# Side-chain replacements in a minibinder against an HTH tetR-type domain-containing protein

The target is an HTH tetR-type domain-containing protein.

Target sequence: MRNLETSSKKLHIIRTSIRLFTTYGFHTAGVDLIAKESEVQKATLYNYFRSKEGLIEMCIAFQKSLLKEEVLAIIYSSHYRTAIDKLKEIVVLHVNSNSLYHLLLKAFFEIKVAYPQAYRMAVEYRKWLLHEIFDLIFSLEIHALKPDAEMVLNLMDGLMFEFLGTNSLEHRDVAVEYFFKPICLT

Starting binder sequence: MFSKLATEVIKLIAEMAMRQFEIAGQGREPSEEDRKFFKEHKEKAEKLLEEIIKEYKEEEKRR

A model of the two together, with the target as the first chain:
């Protein structure tokens, strides 16, 4: 019973922290705010995570694990029969309301200096995803190159920025429909 | 993989994303230079995206 309550409290802090870091950024959301919003004492937070850096690392690890599971589910799904359909769904997975990718994208661009271990975890996810995207593109073309996979990542980042600024997925839907058609592929 | 036109649109929106996330990571508000950058990039990307959509619809008519 106590171990279940301890695990539930730790997870509650993680989920609250993910929401606050995603909303305010890693630098603005401080330990005092996180403790208040999690309804725990600051000492309890430090007992679980040792530091703000430790908490950030745990938040990124949690989101990364869930996101990888979703990407692999798309890649190995019998529902998505073509590599193009899988690529489209990977874009949709990363660019959506309450995307698991939002925190990782913020980390990749915000925390290289301040929280280098957490930054490396976000870099690791992007390298992993790049490899998976490359494999899908390679299955379509014999001469697929790493810049081709990087362009898909750039599309995702750009669409995510547009969504965050407009709160509209219209341009994501247009991009998924048009950019993977023959007129936009070479 | 991507055509020249699609590549240009993707690069414009990716550049806006990078600038926006850098601003947020620094905990600052956008400067006038940042706002000009976003406005110019957004306008160019929208025009090129409209060209892509137009070309696609014309291609469908030929098929």
């Amino acid at each position: 019973m106590r171990n279940l309550e301890t695990s539930s409290k730790k997870l509650h802090i993680i989920r609250t922290s993910i929401r606050l870091f995603t909303t305010y950024g890693f630098h603005t959301a401080g330990v005092d705010l996180i403790a208040k919003e999690s309804e725990v004492q600051k000492a309890t937070l430090y007992n679980y995570f040792r530091s703000k850096e430790g908490l950030i690392e745990m938040c990124i690890a949690f989101q990364k694990s869930l996101l990888k599971e979703e990407v692999l589910a798309i890649i190995y799904s019998s529902h998505y029969r073509t590599a193009i359909d899988k690529l489209k769904e990977i874009v949709v997975l990363h660019v959506n309301s309450n995307s698991l990718y939002h925190l990782l994208l913020k980390a990749f661009f915000e925390i290289k200096v301040a929280y280098p271990q957490a930054y490396r975890m976000a870099v690791e996810y992007r390298k992993w995803l790049l490899h998976e995207i490359f494999d899908l593109i390679f299955s379509l073309e014999i001469h697929a190159l790493k810049p081709d996979a990087e362009m898909v990542l750039n599309l995702m980042d750009g669409l995510m920025f547009e969504f965050l600024g407009t709160n509209s997925l219209e341009h994501r839907d247009v991009a998924v429909e048009y950019f993977f058609k023959p007129i936009c592929l070479t | 993989m991507f055509s020249k036109l699609a590549t240009e649109v993707i690069k414009l929106i990716a550049e806006m994303a990078m600038r926006q996330f850098e601003i947020a990571g620094q905990g600052r508000e956008p400067s006038e230079e940042d706002r000009k950058f976003f406005k110019e990039h957004k306008e160019k990307a929208e025009k090129l995206l409209e060209e892509i959509i137009k070309e696609y619809k014309e291609e469908e008519k030929r098929r």

All structures and binding changes described here are computed predictions, not measurements.

## Trial 1: L49→F

With L49→F in helix 2, the binder is predicted to outperform the starting design. The leucine rests against target V174 and F179; phenylalanine keeps both and also reaches A175. The larger ring probably fills this hydrophobic patch more completely. F49 is carried forward in the running best.

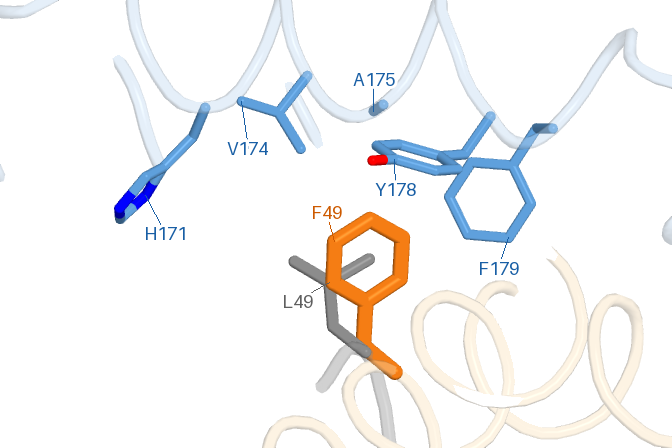
Binder L49→F near target V174, A175, Y178 and F179, with the old side chain in gray, the new one in orange and target residues in blue. Here and below, any dashes link polar atoms that lie close in one sampled model; the text counts only contacts that most of the models share.

## Trial 2: M16→I

M16→I, in helix 1, counts as a loss for predicted binding. Methionine lies against target F161, whereas the isoleucine variant yields no reliable model of the complex. A rigid, β-branched side chain may fit less well than a flexible one, but no new contacts are available to confirm this. M16 stays.

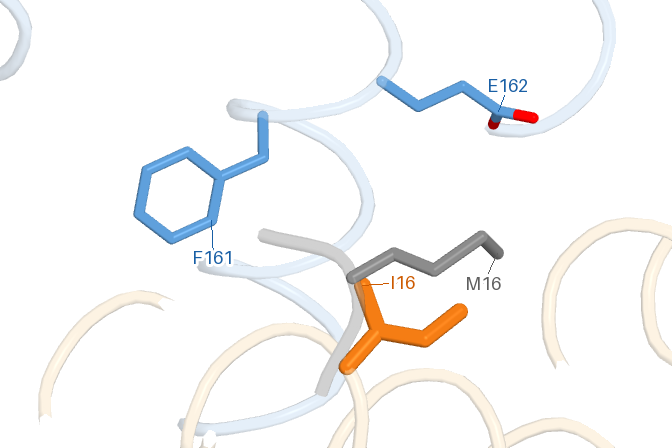
Binder M16→I beside target F161 and E162.

## Trial 3: M1→F

Once M1→F is introduced in the N-terminal loop, the modelled interaction strengthens greatly. Methionine contacts target I137, D148, F180 and L185, and its backbone hydrogen-bonds to D148 and T186. Phenylalanine preserves all of this and extends to I84 and L87, suggesting that the ring reaches further into a largely hydrophobic pocket. Elsewhere, binder Y56 picks up target I183, while binder I52 leaves F179. F1 joins the running best.

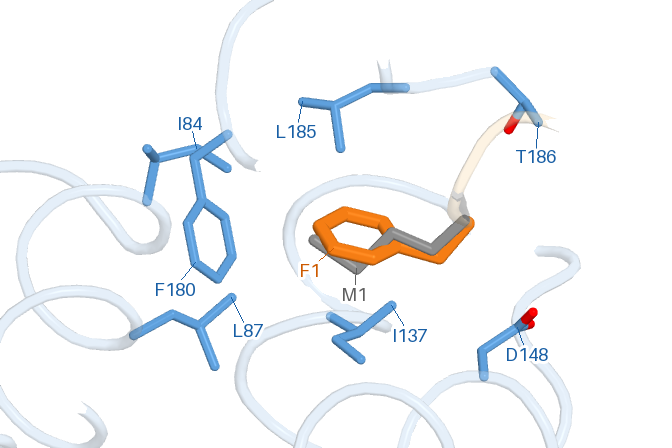
Binder M1→F among target I84, L87, I137, D148, F180, L185 and T186.

## Trial 4: F21→L

The binder bearing F21→L in helix 1 is predicted to engage the target less tightly than the running best does. Phenylalanine spans target L105, F109 and L164, but leucine reaches only F109. Hydrophobic character alone seems insufficient to bridge this patch without the breadth of the ring. F21 is retained.

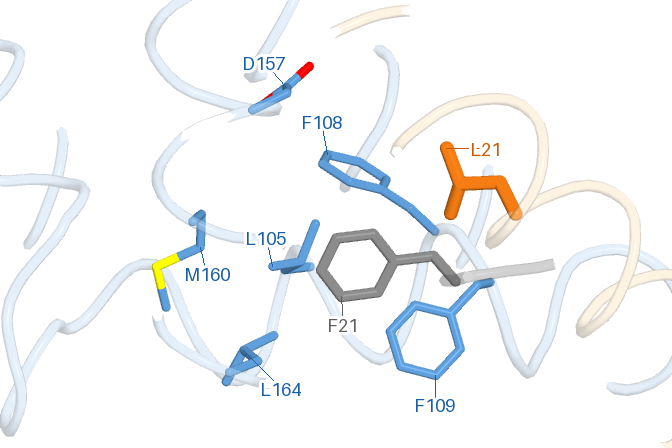
Binder F21→L with target L105, F109 and L164 among the surrounding residues.

## Trial 5: I13→S

Introducing I13→S in helix 1 sharply lowers predicted binding. Both side chains contact target G158, but a small, polar serine probably covers little of the surface that glycine leaves open. The changes also spread: binder F1 loses target L185 and its backbone hydrogen bonds to D148 and T186, and binder E46 approaches the like-charged target E162. New contacts from helix 2 to target H171 and F179 evidently do not compensate. I13 stays.

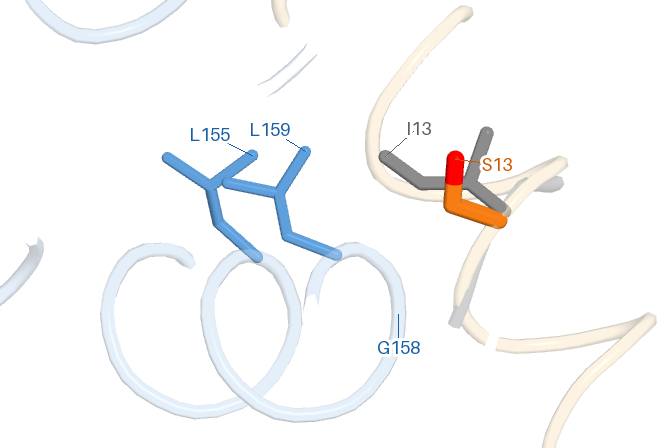
Binder I13→S facing target L155, G158 and L159.

## Trial 6: F49→L

The outcome of F49→L, which restores the original helix 2 residue, is a large loss of predicted binding. In the running best, the ring touches target V174, Y178 and F179; leucine gives up Y178. Together with trial 1, this supports the inference that the patch suits a broad aromatic side chain. F49 is kept.

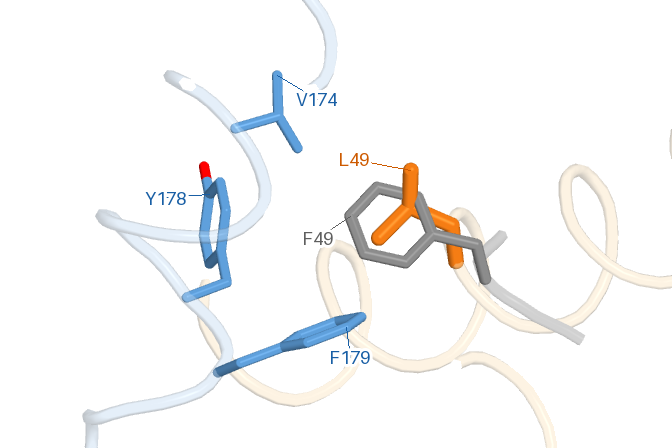
Binder F49→L against target V174, Y178 and F179.

## Trial 7: G27→L

With G27→L in the loop between the helices, the binder is predicted to outperform the running best. Glycine has no consistent contact with the target, and leucine only grazes target H27. Far from the replacement, binder Y56 gains a hydrogen bond to target K181. The marginal local contact does not readily explain the gain, and the cause may be indirect. L27 is carried forward.

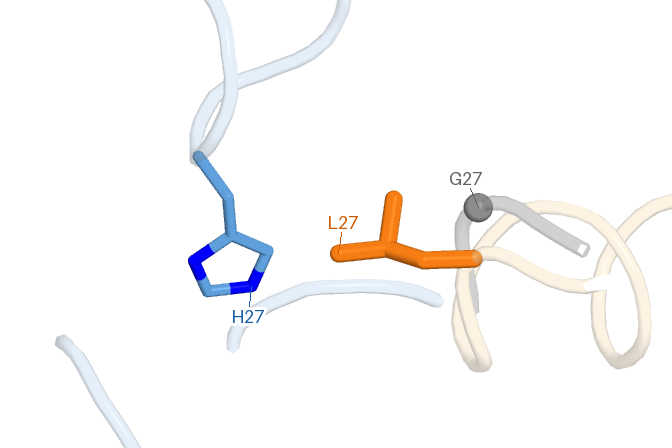
Binder G27→L near target H27.

## Trial 8: M18→Y

M18→Y, in helix 1, ranks as a gain for predicted binding. Methionine contacts only target F109. Tyrosine keeps that contact, lies against D157 and hydrogen-bonds to both N154 and D157, although binder A17 loses touch with D157. Tyrosine appears well matched to this boundary between nonpolar and polar surface, offering a ring to one side and a hydroxyl to the other. Y18 enters the running best.

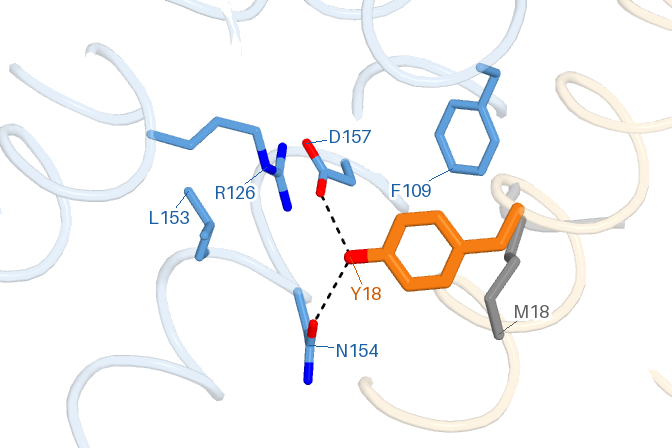
Binder M18→Y with target F109, N154 and D157 among the nearby residues.

## Trial 9: Q20→I

Once Q20→I is introduced in helix 1, the modelled interaction weakens markedly. Glutamine and isoleucine both lie against target F161, so the local contacts do not explain the result. At the N-terminus, binder F1 loses target L87, L140 and its backbone hydrogen bond to D148, while picking up I183. Helix 2 adds contacts with target H171 and Y178. The binder may be settling into a slightly different position. Q20 stays.

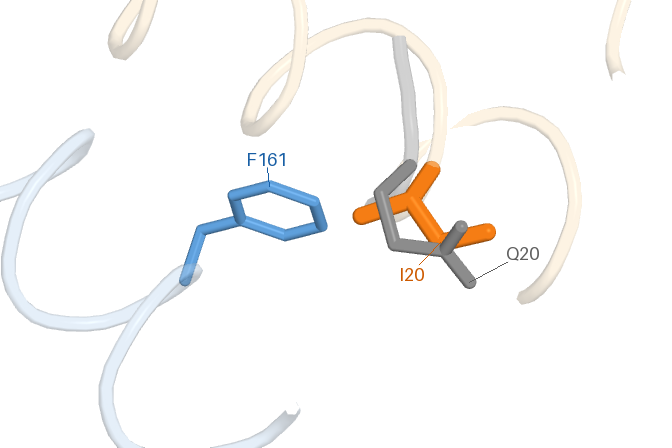
Binder Q20→I beside target F161.

## Trial 10: T7→Q

The binder bearing T7→Q in helix 1 is predicted to engage the target about as tightly as the running best does. Either side chain contacts target M151, and the longer glutamine finds no new partner. Binder F21 loses target L164 without evident cost. Position 7 seems to tolerate either polar residue, and the running best keeps T7.

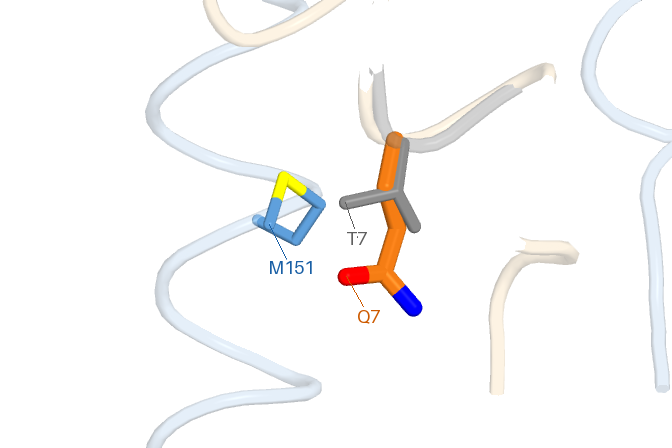
Binder T7→Q beside target M151.

## Trial 11: Q20→L

Introducing Q20→L in helix 1 lowers predicted binding. Like glutamine, leucine contacts target F161. Binder F1 again loses target L140 and the backbone hydrogen bond to D148, this time along with L185, while new contacts form with target E162, H171 and I183. Leucine costs less than isoleucine did, but since both fall short, β-branching is unlikely to be the whole explanation. The position may favor a flexible side chain with a polar tip. Q20 is retained.

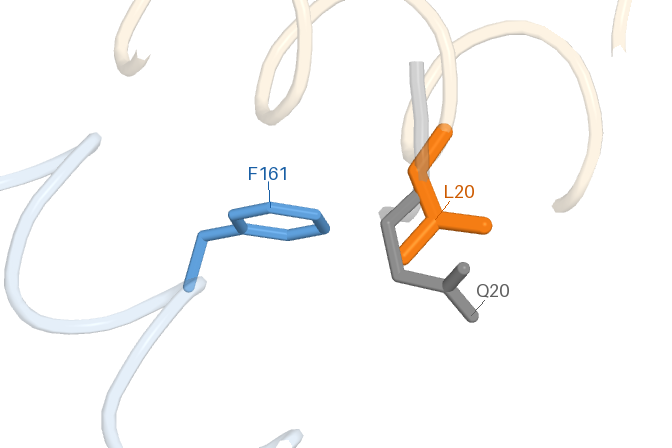
Binder Q20→L beside target F161.

## Trial 12: A24→E and E55→R

The outcome of A24→E in helix 1 together with E55→R in helix 2 is a gain in predicted binding. A24 has no lasting target contact, whereas glutamate forms a salt bridge with target K106. E55 merely brushes target I183, whereas arginine rests against it, plausibly through its long aliphatic stem. Binder I52 also gains target Y178. Either replacement could account for the gain, as neither is tested alone. Both are carried forward.

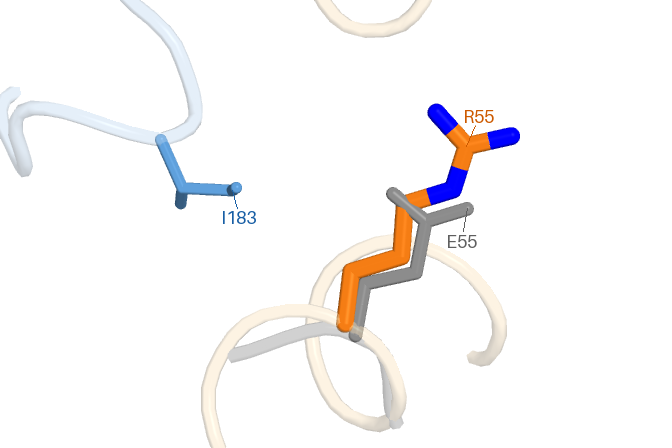
Binder E55→R beside target I183.

## Trial 13: F2→Y and F49→L

With F2→Y in the N-terminal loop and F49→L in helix 2, the binder is predicted to fall far below the running best. F2 sits among target M151, V152, F179, F180 and L185; tyrosine keeps only M151 and L185. F49 covers target V174, A175, Y178 and F179; leucine makes only faint contact with F179. Binder F1 also loses target I84, L87 and F180.

A hydroxyl may be poorly accommodated at position 2, but F49→L alone already causes a large predicted loss in trial 6, so the share due to F2→Y is unknown. Neither replacement is kept.

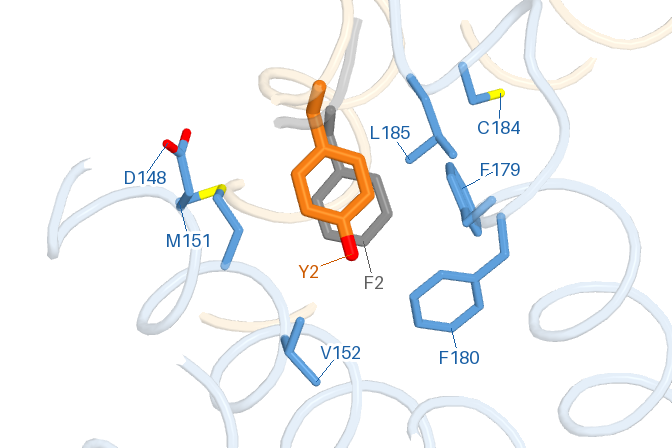
Binder F2→Y with target M151, V152, F179, F180 and L185 among its neighbors.

## Trial 14: I10→E and F38→L

The pairing of I10→E in helix 1 with F38→L in helix 2 counts as a major loss for predicted binding. In the running best, I10 nestles among target M151, N154, L155 and F179, and F38 contacts target F161. The variant cannot be placed on the target with confidence. Burying a charge in the mostly nonpolar site of I10 is a plausible cause, but shrinking F38 may also contribute. Both original residues stay.

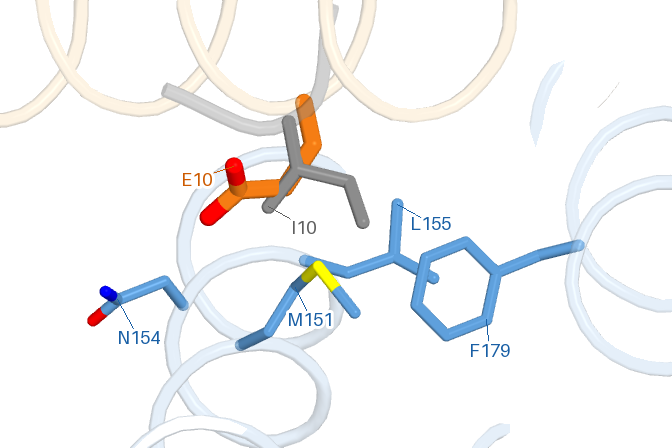
Binder I10→E at the site formed by target M151, N154, L155 and F179.

## Trial 15: F1→Y

Once F1→Y is introduced at the N-terminus, the modelled interaction weakens. Tyrosine keeps target I137 and D148, including the backbone hydrogen bond to D148, but loses I84, L87, F180, L185 and the hydrogen bonding to T186. Binder F2 loses target L185, and binder S3 loses its hydrogen bonds to target C184, while the helices add contacts with target F109, E162 and H171. The pocket accepts methionine and favors phenylalanine, so the polar hydroxyl or its added length probably unseats the loop. F1 is retained.

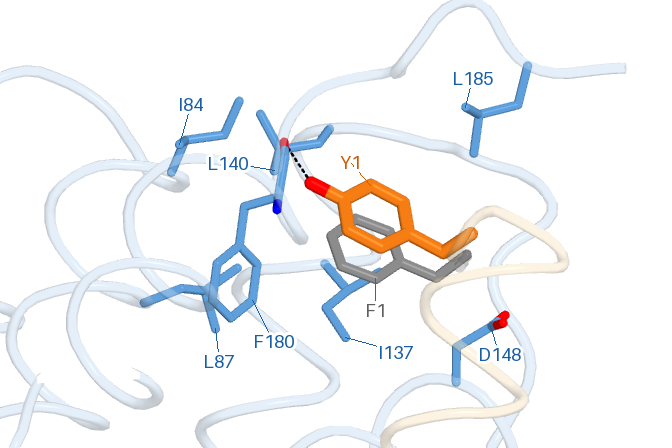
Binder F1→Y with target I84, L87, I137, L140, D148, F180 and L185.

## Trial 16: I10→H

The binder bearing I10→H in helix 1 is predicted to engage the target far less tightly than the running best does. Isoleucine fits between target M151, N154, L155 and F179, whereas histidine leaves no dependable model of the complex. Here the replacement at position 10 acts alone. Consistent with the glutamate variant, the site appears to need a nonpolar side chain, though the shape of the ring may also matter. I10 stays.

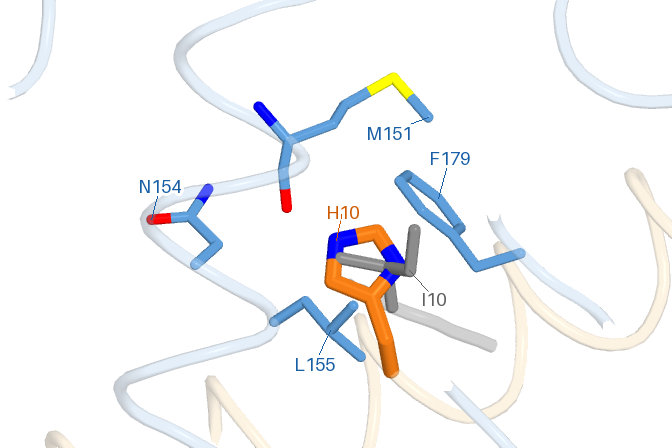
Binder I10→H at the site formed by target M151, N154, L155 and F179.

## The best design and what the predictions favor

The best design emerges from trial 12 and carries M1→F, M18→Y, A24→E, G27→L, L49→F and E55→R. Its interface is modelled with confidence, and its predicted binding is far better than that of the starting design.

Final binder sequence: FFSKLATEVIKLIAEMAYRQFEIEGQLREPSEEDRKFFKEHKEKAEKLFEEIIKRYKEEEKRR

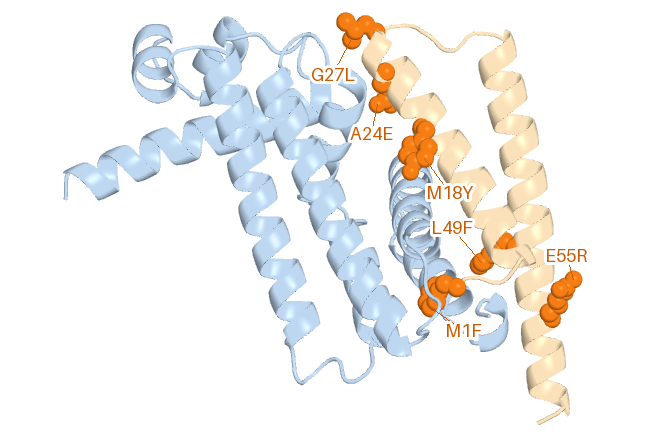
The final complex, with the target in pale blue, the binder in pale orange and the side chains that differ from the start as orange spheres.

The predictions favor well-fitted hydrophobic side chains along the interface. Phenylalanine suits binder position 1, in the pocket lined by target I84, L87, I137, F180 and L185, with F2 packed alongside and the loop backbone hydrogen-bonded to target D148, C184 and T186. Phenylalanine is also preferred at position 21, across target L105, F109 and L164, and at position 49, over target V174, A175, Y178 and F179. Between these sites, the models favor isoleucine at position 10, against target M151 and L155, and at position 13, over target G158.

Polar groups are favored where the target offers a partner, as for binder Y18 with target N154 and D157. Binder E24 near target K106 and R55 against target I183 are supported only as a pair. Around target F161, the original M16 and Q20 fare better than the branched replacements tried. Leucine is preferred to glycine at position 27 for unclear reasons, and position 7 accepts threonine or glutamine.

The predictions argue against shrinking the rings at binder positions 21 and 49, adding a hydroxyl at position 1, placing polar side chains at positions 10 and 13, and making position 20 more hydrophobic with leucine or isoleucine.